Interviewer: The starting design is a nanobody against a dienelactone hydrolase domain-containing protein from the Terrabacteria group.

The target sequence is: MQHTAKVAVMGYCMGGALTVLAAVHVSELDAAVCWYGVPPEAAGDTSTIAIPFQGHFALNDAFFPIDQADALEAKLEAGNVTYECYRYEAQHAFGNENNDIYDPVATQQAWERSLAFLSTHLLANPTANP

The nanobody starts as: EVQLAESGGGLVEPGGSLRLSCAASGRTEDILKMGWGRQAPGKQRELVATIRSTGSESYVDSVKGRFTISRDNAKNTVYLQMNSLKPEDTAVYYCNALSQYGDEPSKRSWGQGTQVTVSS

Modelled complex:
Amino acid sequence: MQHTAKVAVMGYCMGGALTVLAAVHVSELDAAVCWYGVPPEAAGDTSTIAIPFQGHFALNDAFFPIDQADALEAKLEAGNVTYECYRYEAQHAFGNENNDIYDPVATQQAWERSLAFLSTHLLANPTANP
Amino acid sequence: EVQLAESGGGLVEPGGSLRLSCAASGRTEDILKMGWGRQAPGKQRELVATIRSTGSESYVDSVKGRFTISRDNAKNTVYLQMNSLKPEDTAVYYCNALSQYGDEPSKRSWGQGTQVTVSS
């Protein structure tokens, strides 16, 4: 009998960039959810990601400009990665409720989408009784 | 669904100019940004220039100062003015539109492409 527990990584800002790299380098992960972080291309080849990936990116991000998210998505597409990305009319760190930048509407949407994605990829049992 | 129609490609000598057009039709109200990508033989497609509905422009470094993207929001049409063309600009150029509708993820739609050849 094989253990069926699944593990995901989720991160924000710098933690989001690290989440993308974890998806590239850590073979034990089953899903990744990234909020408004993009690592340098030299740090890993994102076209090699083999797990479901979800991204949440701010169109007006001054720290991780949206063109970096566009380039990341192009790599995911080239690698036939199972992914989905969402863009929000918001600024970097829009999910930080202790900041004037906080966008409660975008945050609610991104959070609901994160939970649904994780539910789909962590709680689903794709094969019974290996 | 968004449909994209490109035009304006052709053969031009090094140093020459071309202007590409792309008209979007269909569900255009949810387009977040439009732009151009290109694919040279044996290479992956790369984004070249983008413009948001707000007018914000972005370019890949290799075309900055030579290419200019513009848009006519009333016609959902974008233009790429390509000046000082070099042989390395030879590629199929694809119009694209990034849209996001309701609770669906972002989707990038691509046109069928127009050939640009820069050769003496």
């Amino acid at each position: 009998m094989q253990h069926t527990a699944k593990v995901a990584v989720m991160g924000y800002c710098m933690g989001g960039a690290l989440t993308v790299l974890a998806a590239v380098h850590v073979s034990e992960l089953d899903a990744a959810v990234c909020w408004y972080g993009v690592p340098p291309e030299a740090a890993g080849d994102t076209s090699t990601i083999a797990i479901p990936f979800q991204g949440h990116f701010a169109l007006n991000d001054a720290f991780f400009p949206i063109d970096q998210a566009d380039a990341l998505e192009a790599k995911l597409e080239a690698g036939n990665v199972t992914y989905e990305c969402y863009r929000y009319e918001a600024q970097h760190a829009f999910g930080n409720e202790n900041n004037d930048i906080y966008d409660p509407v975008a945050t609610q949407q991104a959070w609901e989408r994160s939970l649904a994605f994780l539910s789909t990829h962590l709680l689903a049992n794709p094969t019974a009784n290996p | 669904e968004v449909q994209l129609a490109e035009s304006g490609g052709g053969l031009v000598e090094p140093g020459g100019s071309l202007r590409l057009s792309c008209a979007a039709s269909g569900r255009t109200e949810d387009i977040l940004k439009m732009g151009w990508g290109r694919q040279a033989p044996g290479k992956q497609r790369e984004l070249v220039a983008t413009i948001r509905s707000t007018g914000s422009e972005s370019y890949v470094d290799s075309v900055k100062g030579r290419f200019t993207i513009s848009r006519d929001n009333a016609k959902n049409t974008v233009y790429l003015q390509m000046n000082s063309l070099k042989p390395e600009d030879t590629a199929v150029y694809y119009c694209n539109a990034l849209s996001q509708y309701g609770d669906e993820p972002s989707k990038r739609s691509w046109g069928q492409g127009t050939q640009v050849t820069v050769s003496s």

How does it sit on the target?

Designer: The structures and the effects of each change are computed predictions, not measurements. Numbering runs sequentially along each chain, without an antibody scheme. The binder's CDR3 loop lies along the target strand from Glu84 to Arg87 and reaches Arg113 on a helix. CDR1, CDR2 and part of the framework cover the target helix bearing Asp67 and Asp70.

Interviewer: That design is our first reference. Binder Lys33, in CDR1, forms salt bridges with target Asp67 and Asp70. Would you expect Lys33Phe to help engagement?

Designer: Yes, it is predicted to help, and this becomes the reference. The ring rests against target Leu59, Ile66 and Asp70, and the framework gains contacts with target Ala74 and Ala78, though binder Gly102 loses a hydrogen bond. Covering the nonpolar patch beside the aspartates may be worth more than exposed salt bridges.

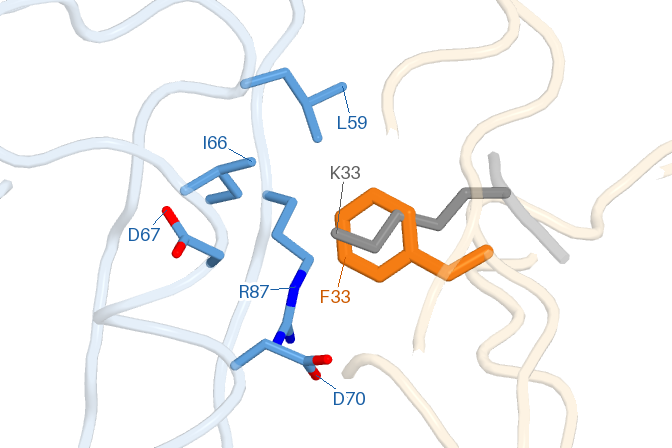
Lys33Phe, with the old side chain gray, the new one orange, and target Leu59, Ile66, Asp67, Asp70 and Arg87 blue. Only one of the repeated predictions is pictured each time, with dashes for its possible hydrogen bonds; the text follows the consensus of the predictions, so the two can differ.

Interviewer: In CDR3, Asp103 pairs with target Arg113. Does binding survive Asp103Met intact?

Designer: No, predicted binding weakens sharply. Methionine makes a backbone hydrogen bond to target Tyr86 but no salt bridge. The lost charge need not be the cause, since a long, greasy side chain may itself suit this spot poorly.

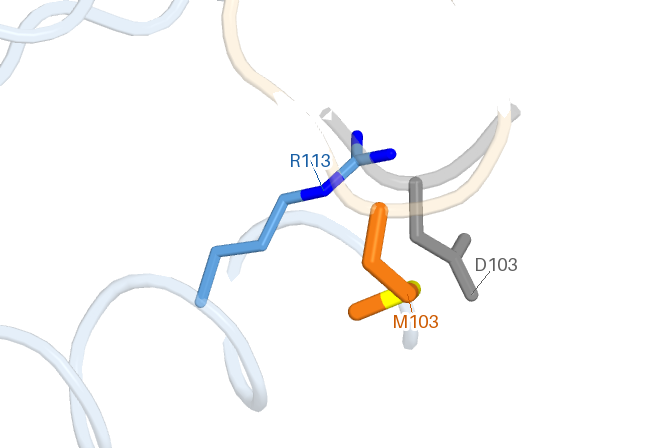
Asp103Met beside target Arg113.

Interviewer: Leu98, also in CDR3, leans on target Arg87. Does Leu98Phe outperform the reference?

Designer: No, it is predicted to underperform by a wide margin. The binder has no reliable placement, so there are no new contacts to read. The ring is possibly too bulky for the space.

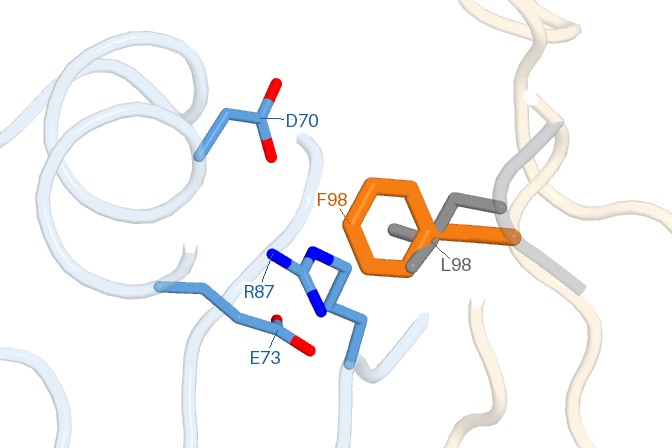
Leu98Phe with target Asp70, Glu73 and Arg87.

Interviewer: Would you expect Leu98Val, a smaller side chain at that same Arg87 contact, to help?

Designer: No, it is expected to hinder engagement severely. The pose is again uncertain. Valine may fall short of the arginine, suggesting that reach and shape matter as well as hydrophobicity.

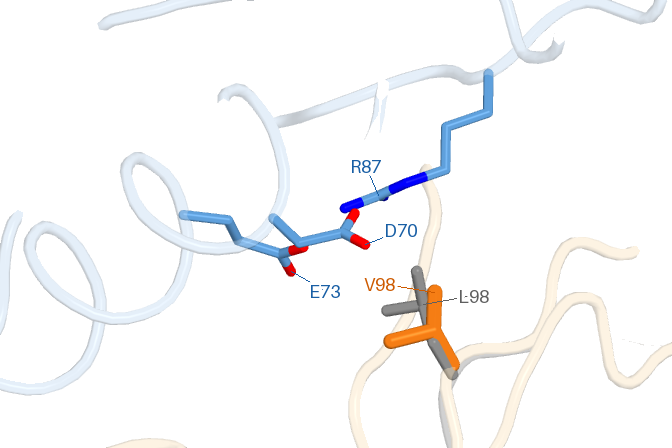
Leu98Val with target Asp70, Glu73 and Arg87.

Interviewer: CDR1's Leu32 also touches target Arg87. Does binding survive Leu32Ser?

Designer: No, it weakens greatly in the prediction, and no dependable arrangement emerges. Arginine offers a hydrocarbon stem and a flat face for packing, which small, polar serine probably cannot cover.

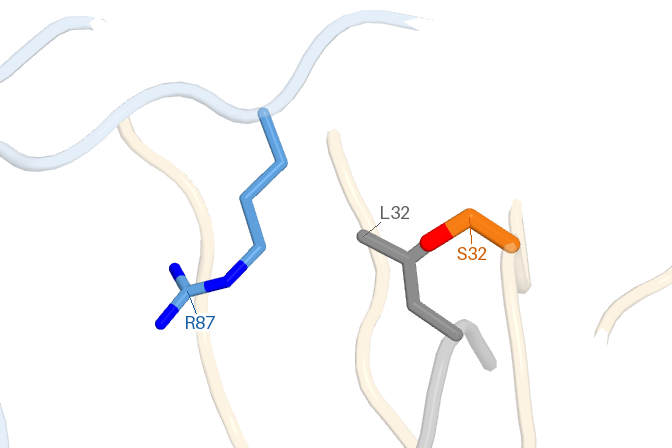
Leu32Ser beside target Arg87.

Interviewer: Gln100 in CDR3 lies against target Arg87 and hydrogen-bonds to its backbone. Does Gln100Leu outperform the reference?

Designer: No, its computed binding is far worse, with the binder's position unresolved. Leucine's side chain cannot hydrogen-bond, so it may leave a backbone group on the target strand without a partner.

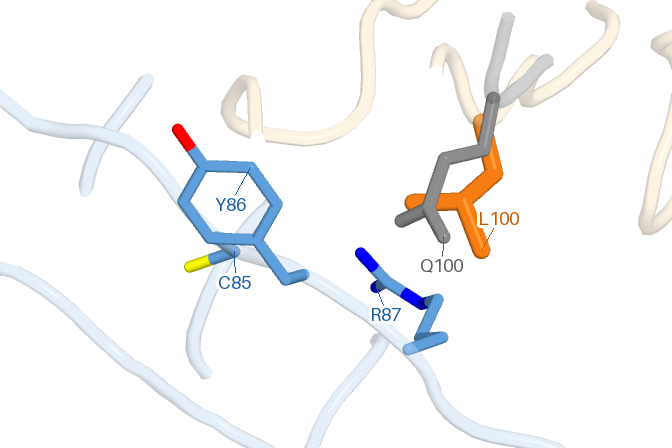
Gln100Leu laid onto the reference pose, with target Cys85, Tyr86 and Arg87.

Interviewer: In CDR2, Arg52 hydrogen-bonds to target Asn60 and the backbone of target Leu59. Would Arg52Asp help?

Designer: No, it is predicted to hinder engagement. Aspartate finds no lasting contact, while binder Gln44 trades its contact with target Ala78 for a hydrogen bond to target Lys75. Aspartate is probably too short, and its charge may be unwelcome near an acidic surface.

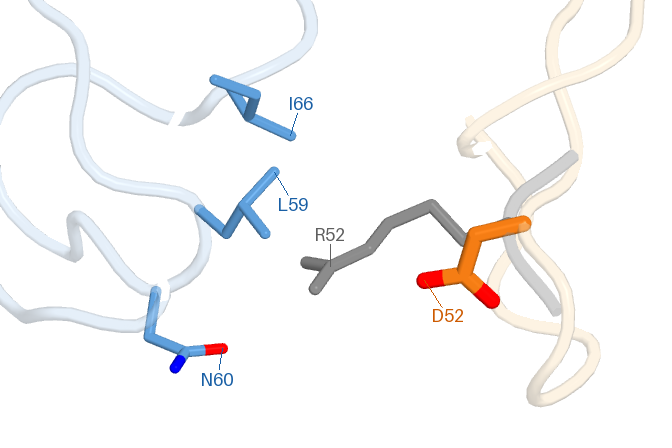
Arg52Asp with target Leu59, Asn60 and Ile66.

Interviewer: Pro105 in CDR3 nestles against target Glu84 and Tyr86. Does binding come through Pro105Asn intact?

Designer: No, modelled binding falls steeply, leaving no trustworthy pose. Proline both restrains a backbone and fits well against aromatic rings, and either loss could matter.

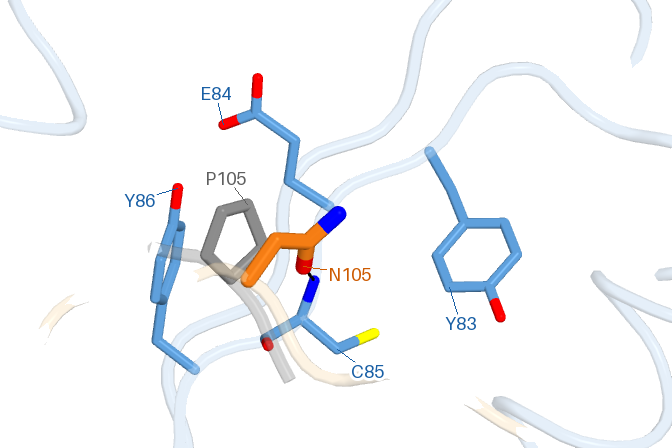
Pro105Asn with target Tyr83, Glu84, Cys85 and Tyr86.

Interviewer: CDR3's Gly102 only grazes target Arg113. Does Gly102Tyr beat the reference?

Designer: No, it is predicted to underperform. Tyrosine gains no consistent contact, and binder Asp103 loses its salt bridge to target Arg113. The large ring may disturb the loop while offering nothing in return.

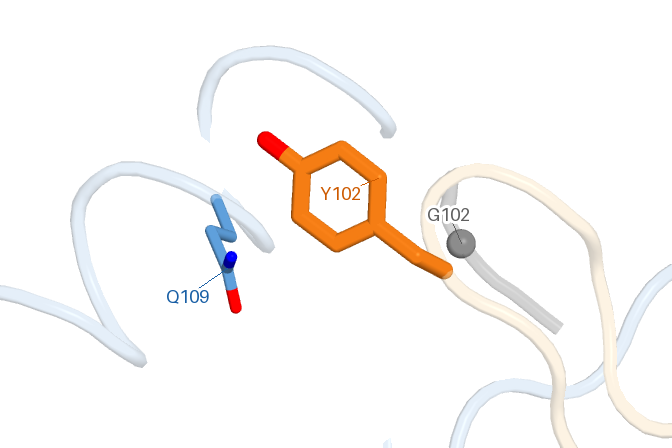
Gly102Tyr near target Gln109.

Interviewer: Ser106 in CDR3 bonds to the backbone of target Cys85 through both its backbone and its hydroxyl. It also touches and hydrogen-bonds to target Arg87. Would you expect Ser106Ala to help?

Designer: No, the prediction is weaker engagement. Alanine keeps the backbone pairing and the packing but loses both side-chain hydrogen bonds, which likely explains the decline.

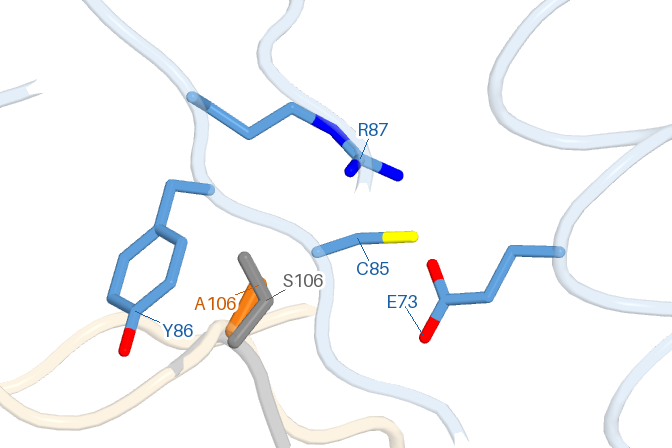
Ser106Ala with target Glu73, Cys85, Tyr86 and Arg87.

Interviewer: Leu98Asp puts a negative charge where the binder's leucine meets target Arg87. Does binding survive?

Designer: No, predicted binding is much weaker. With no credible placement, there is no evidence of a salt bridge. Taken with phenylalanine and valine, this suggests the site needs leucine's particular nonpolar shape more than an opposite charge.

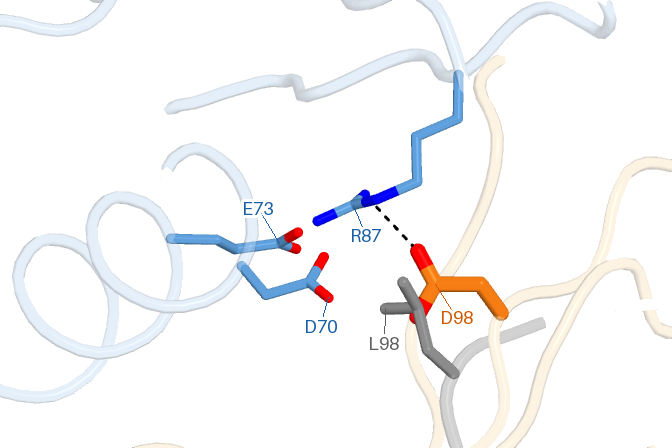
Leu98Asp with target Asp70, Glu73 and Arg87.

Interviewer: Back at the binder glycine that brushes target Arg113, does Gly102Ser outperform the reference?

Designer: No, they are predicted to perform alike, so glycine stays. Serine's backbone hydrogen-bonds to target Arg113, while binder Asp103 again loses its salt bridge. That loss alone therefore seems not to explain the tyrosine result, and size may matter more.

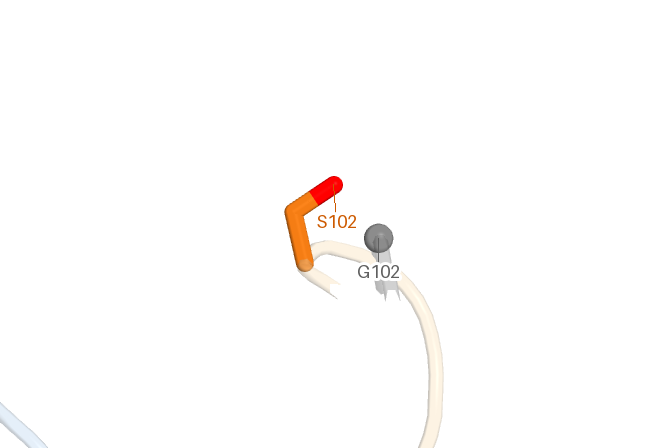
Gly102Ser, with no target residue near enough to be drawn.

Interviewer: Binder Phe33 covers target Leu59, Ile66 and Asp70. Would Phe33Trp help engagement?

Designer: No, it is expected to hinder it greatly, and the binder cannot be placed with confidence. The patch seems to accommodate a single ring but not the larger indole.

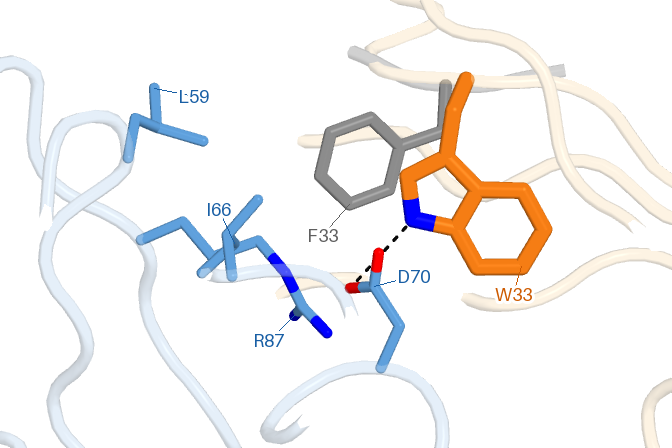
Phe33Trp with target Leu59, Ile66, Asp70 and Arg87.

Interviewer: Gln100Trp replaces the binder glutamine that bonds to target Arg87's backbone. Does binding stay intact?

Designer: No, computed binding drops heavily, and the pose is in doubt. Tryptophan can donate a hydrogen bond, but with very different geometry. Together with leucine, it points to a need for glutamine's slim, polar amide.

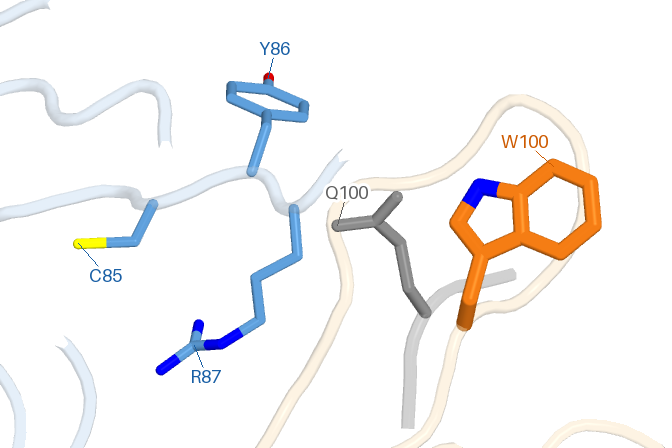
Gln100Trp laid onto the reference pose, with target Cys85, Tyr86 and Arg87.

Interviewer: Arg108 in CDR3 forms a salt bridge with target Asp70 and sits near the like charge of target Arg87. Does Arg108Leu outperform the reference?

Designer: Yes, it is predicted to bind better, making Lys33Phe/Arg108Leu the reference. Leucine settles against target Ala74. Binder Arg45 now pairs with target Glu77, and binder Arg52 with target Asp70, though that brings it near target Arg87. The binder gives up Phe33's contact with target Ile66, Gln44's with target Ala78 and Arg52's bond to target Leu59. The gain plausibly comes from nonpolar packing on the helix and rearranged charge pairs.

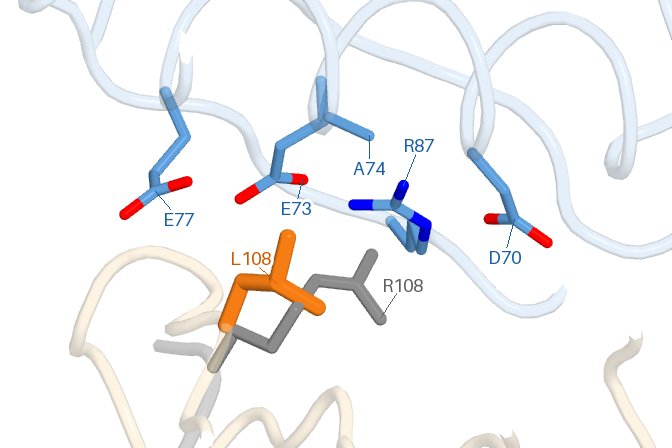
Arg108Leu with target Asp70, Glu73, Ala74, Glu77 and Arg87.

Interviewer: Thr50 in CDR2 has no stable contact with the target. Would you expect Thr50Trp to help?

Designer: Yes, it is predicted to help, and it joins the reference. Tryptophan lies across target Asp67 and Asp70 and hydrogen-bonds to the latter. Binder Gln44 regains target Ala78, and binder Leu108 reaches target Glu77. The indole probably fills a gap that threonine left open, while its NH suits the acidic helix.

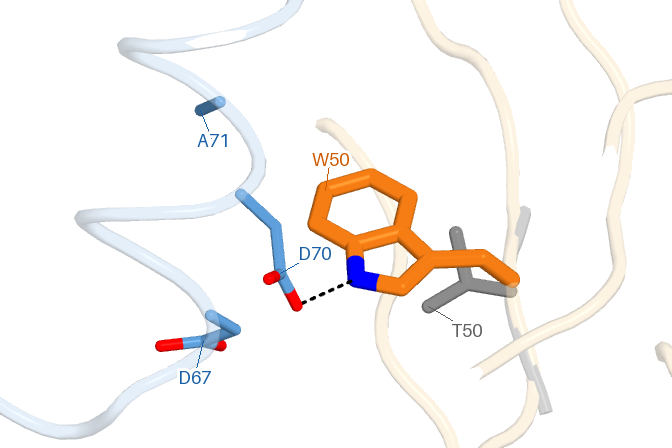
Thr50Trp with target Asp67, Asp70 and Ala71.

Interviewer: In this round's reference, binder Asp103 holds target Arg113 by a salt bridge and a backbone hydrogen bond. Does binding survive Asp103Gly?

Designer: Yes, predicted binding is about the same, and the reference keeps aspartate. Glycine only skims target Tyr86 and Arg113, so the salt bridge looks dispensable here. Methionine's penalty may have come from its bulk or greasiness, although that change was made in an earlier reference.

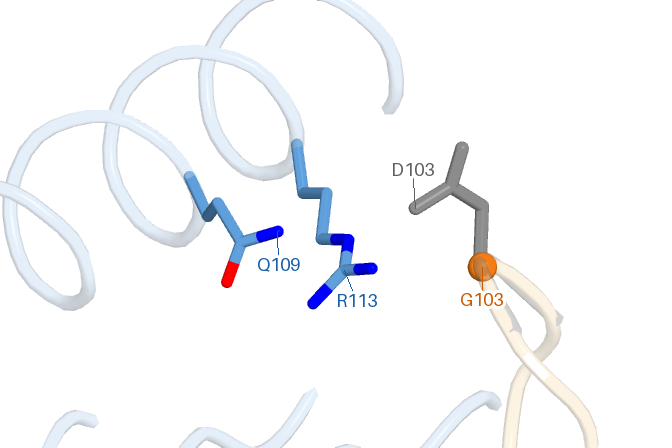
Asp103Gly with target Gln109 and Arg113.

Interviewer: Which design comes out best overall?

Designer: Lys33Phe/Thr50Trp/Arg108Leu, which is predicted to bind far better than the start and has a confidently modelled interface.

Its sequence is: EVQLAESGGGLVEPGGSLRLSCAASGRTEDILFMGWGRQAPGKQRELVAWIRSTGSESYVDSVKGRFTISRDNAKNTVYLQMNSLKPEDTAVYYCNALSQYGDEPSKLSWGQGTQVTVSS

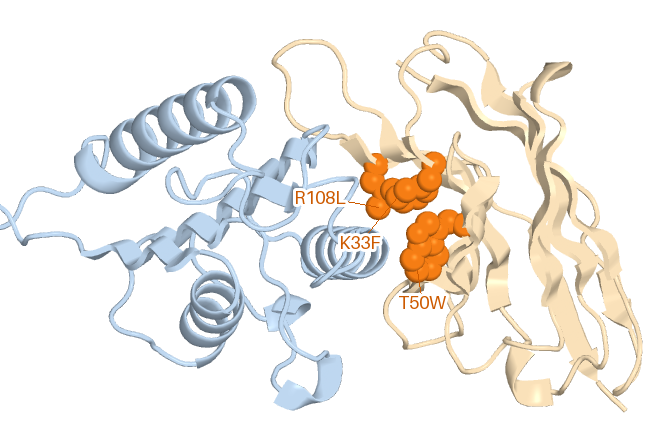
The final complex, with the target pale blue, the binder pale orange and the Lys33Phe/Thr50Trp/Arg108Leu side chains as orange spheres.

Interviewer: So what does this target want from a binder?

Designer: Along the target strand, the predictions favor a close fit around Arg87 and its neighbors. On the binder, that means leucines at 32 and 98 and proline at 105 for packing, with Gln100 and Ser106 hydrogen-bonding to the strand's backbone. Every replacement tried at those positions lowers predicted binding.

Along the acidic helix, they favor well-sized packing groups on the binder, even at the cost of a salt bridge: phenylalanine at 33, tryptophan at 50 and leucine at 108. Charge still appears useful at binder position 52, where arginine is preferred to aspartate.

They argue against tryptophan at binder position 33 and large hydrophobic side chains at 102 and 103, where small residues are tolerated. Added bulk appears to pay only where there is room for it and a target surface to meet it.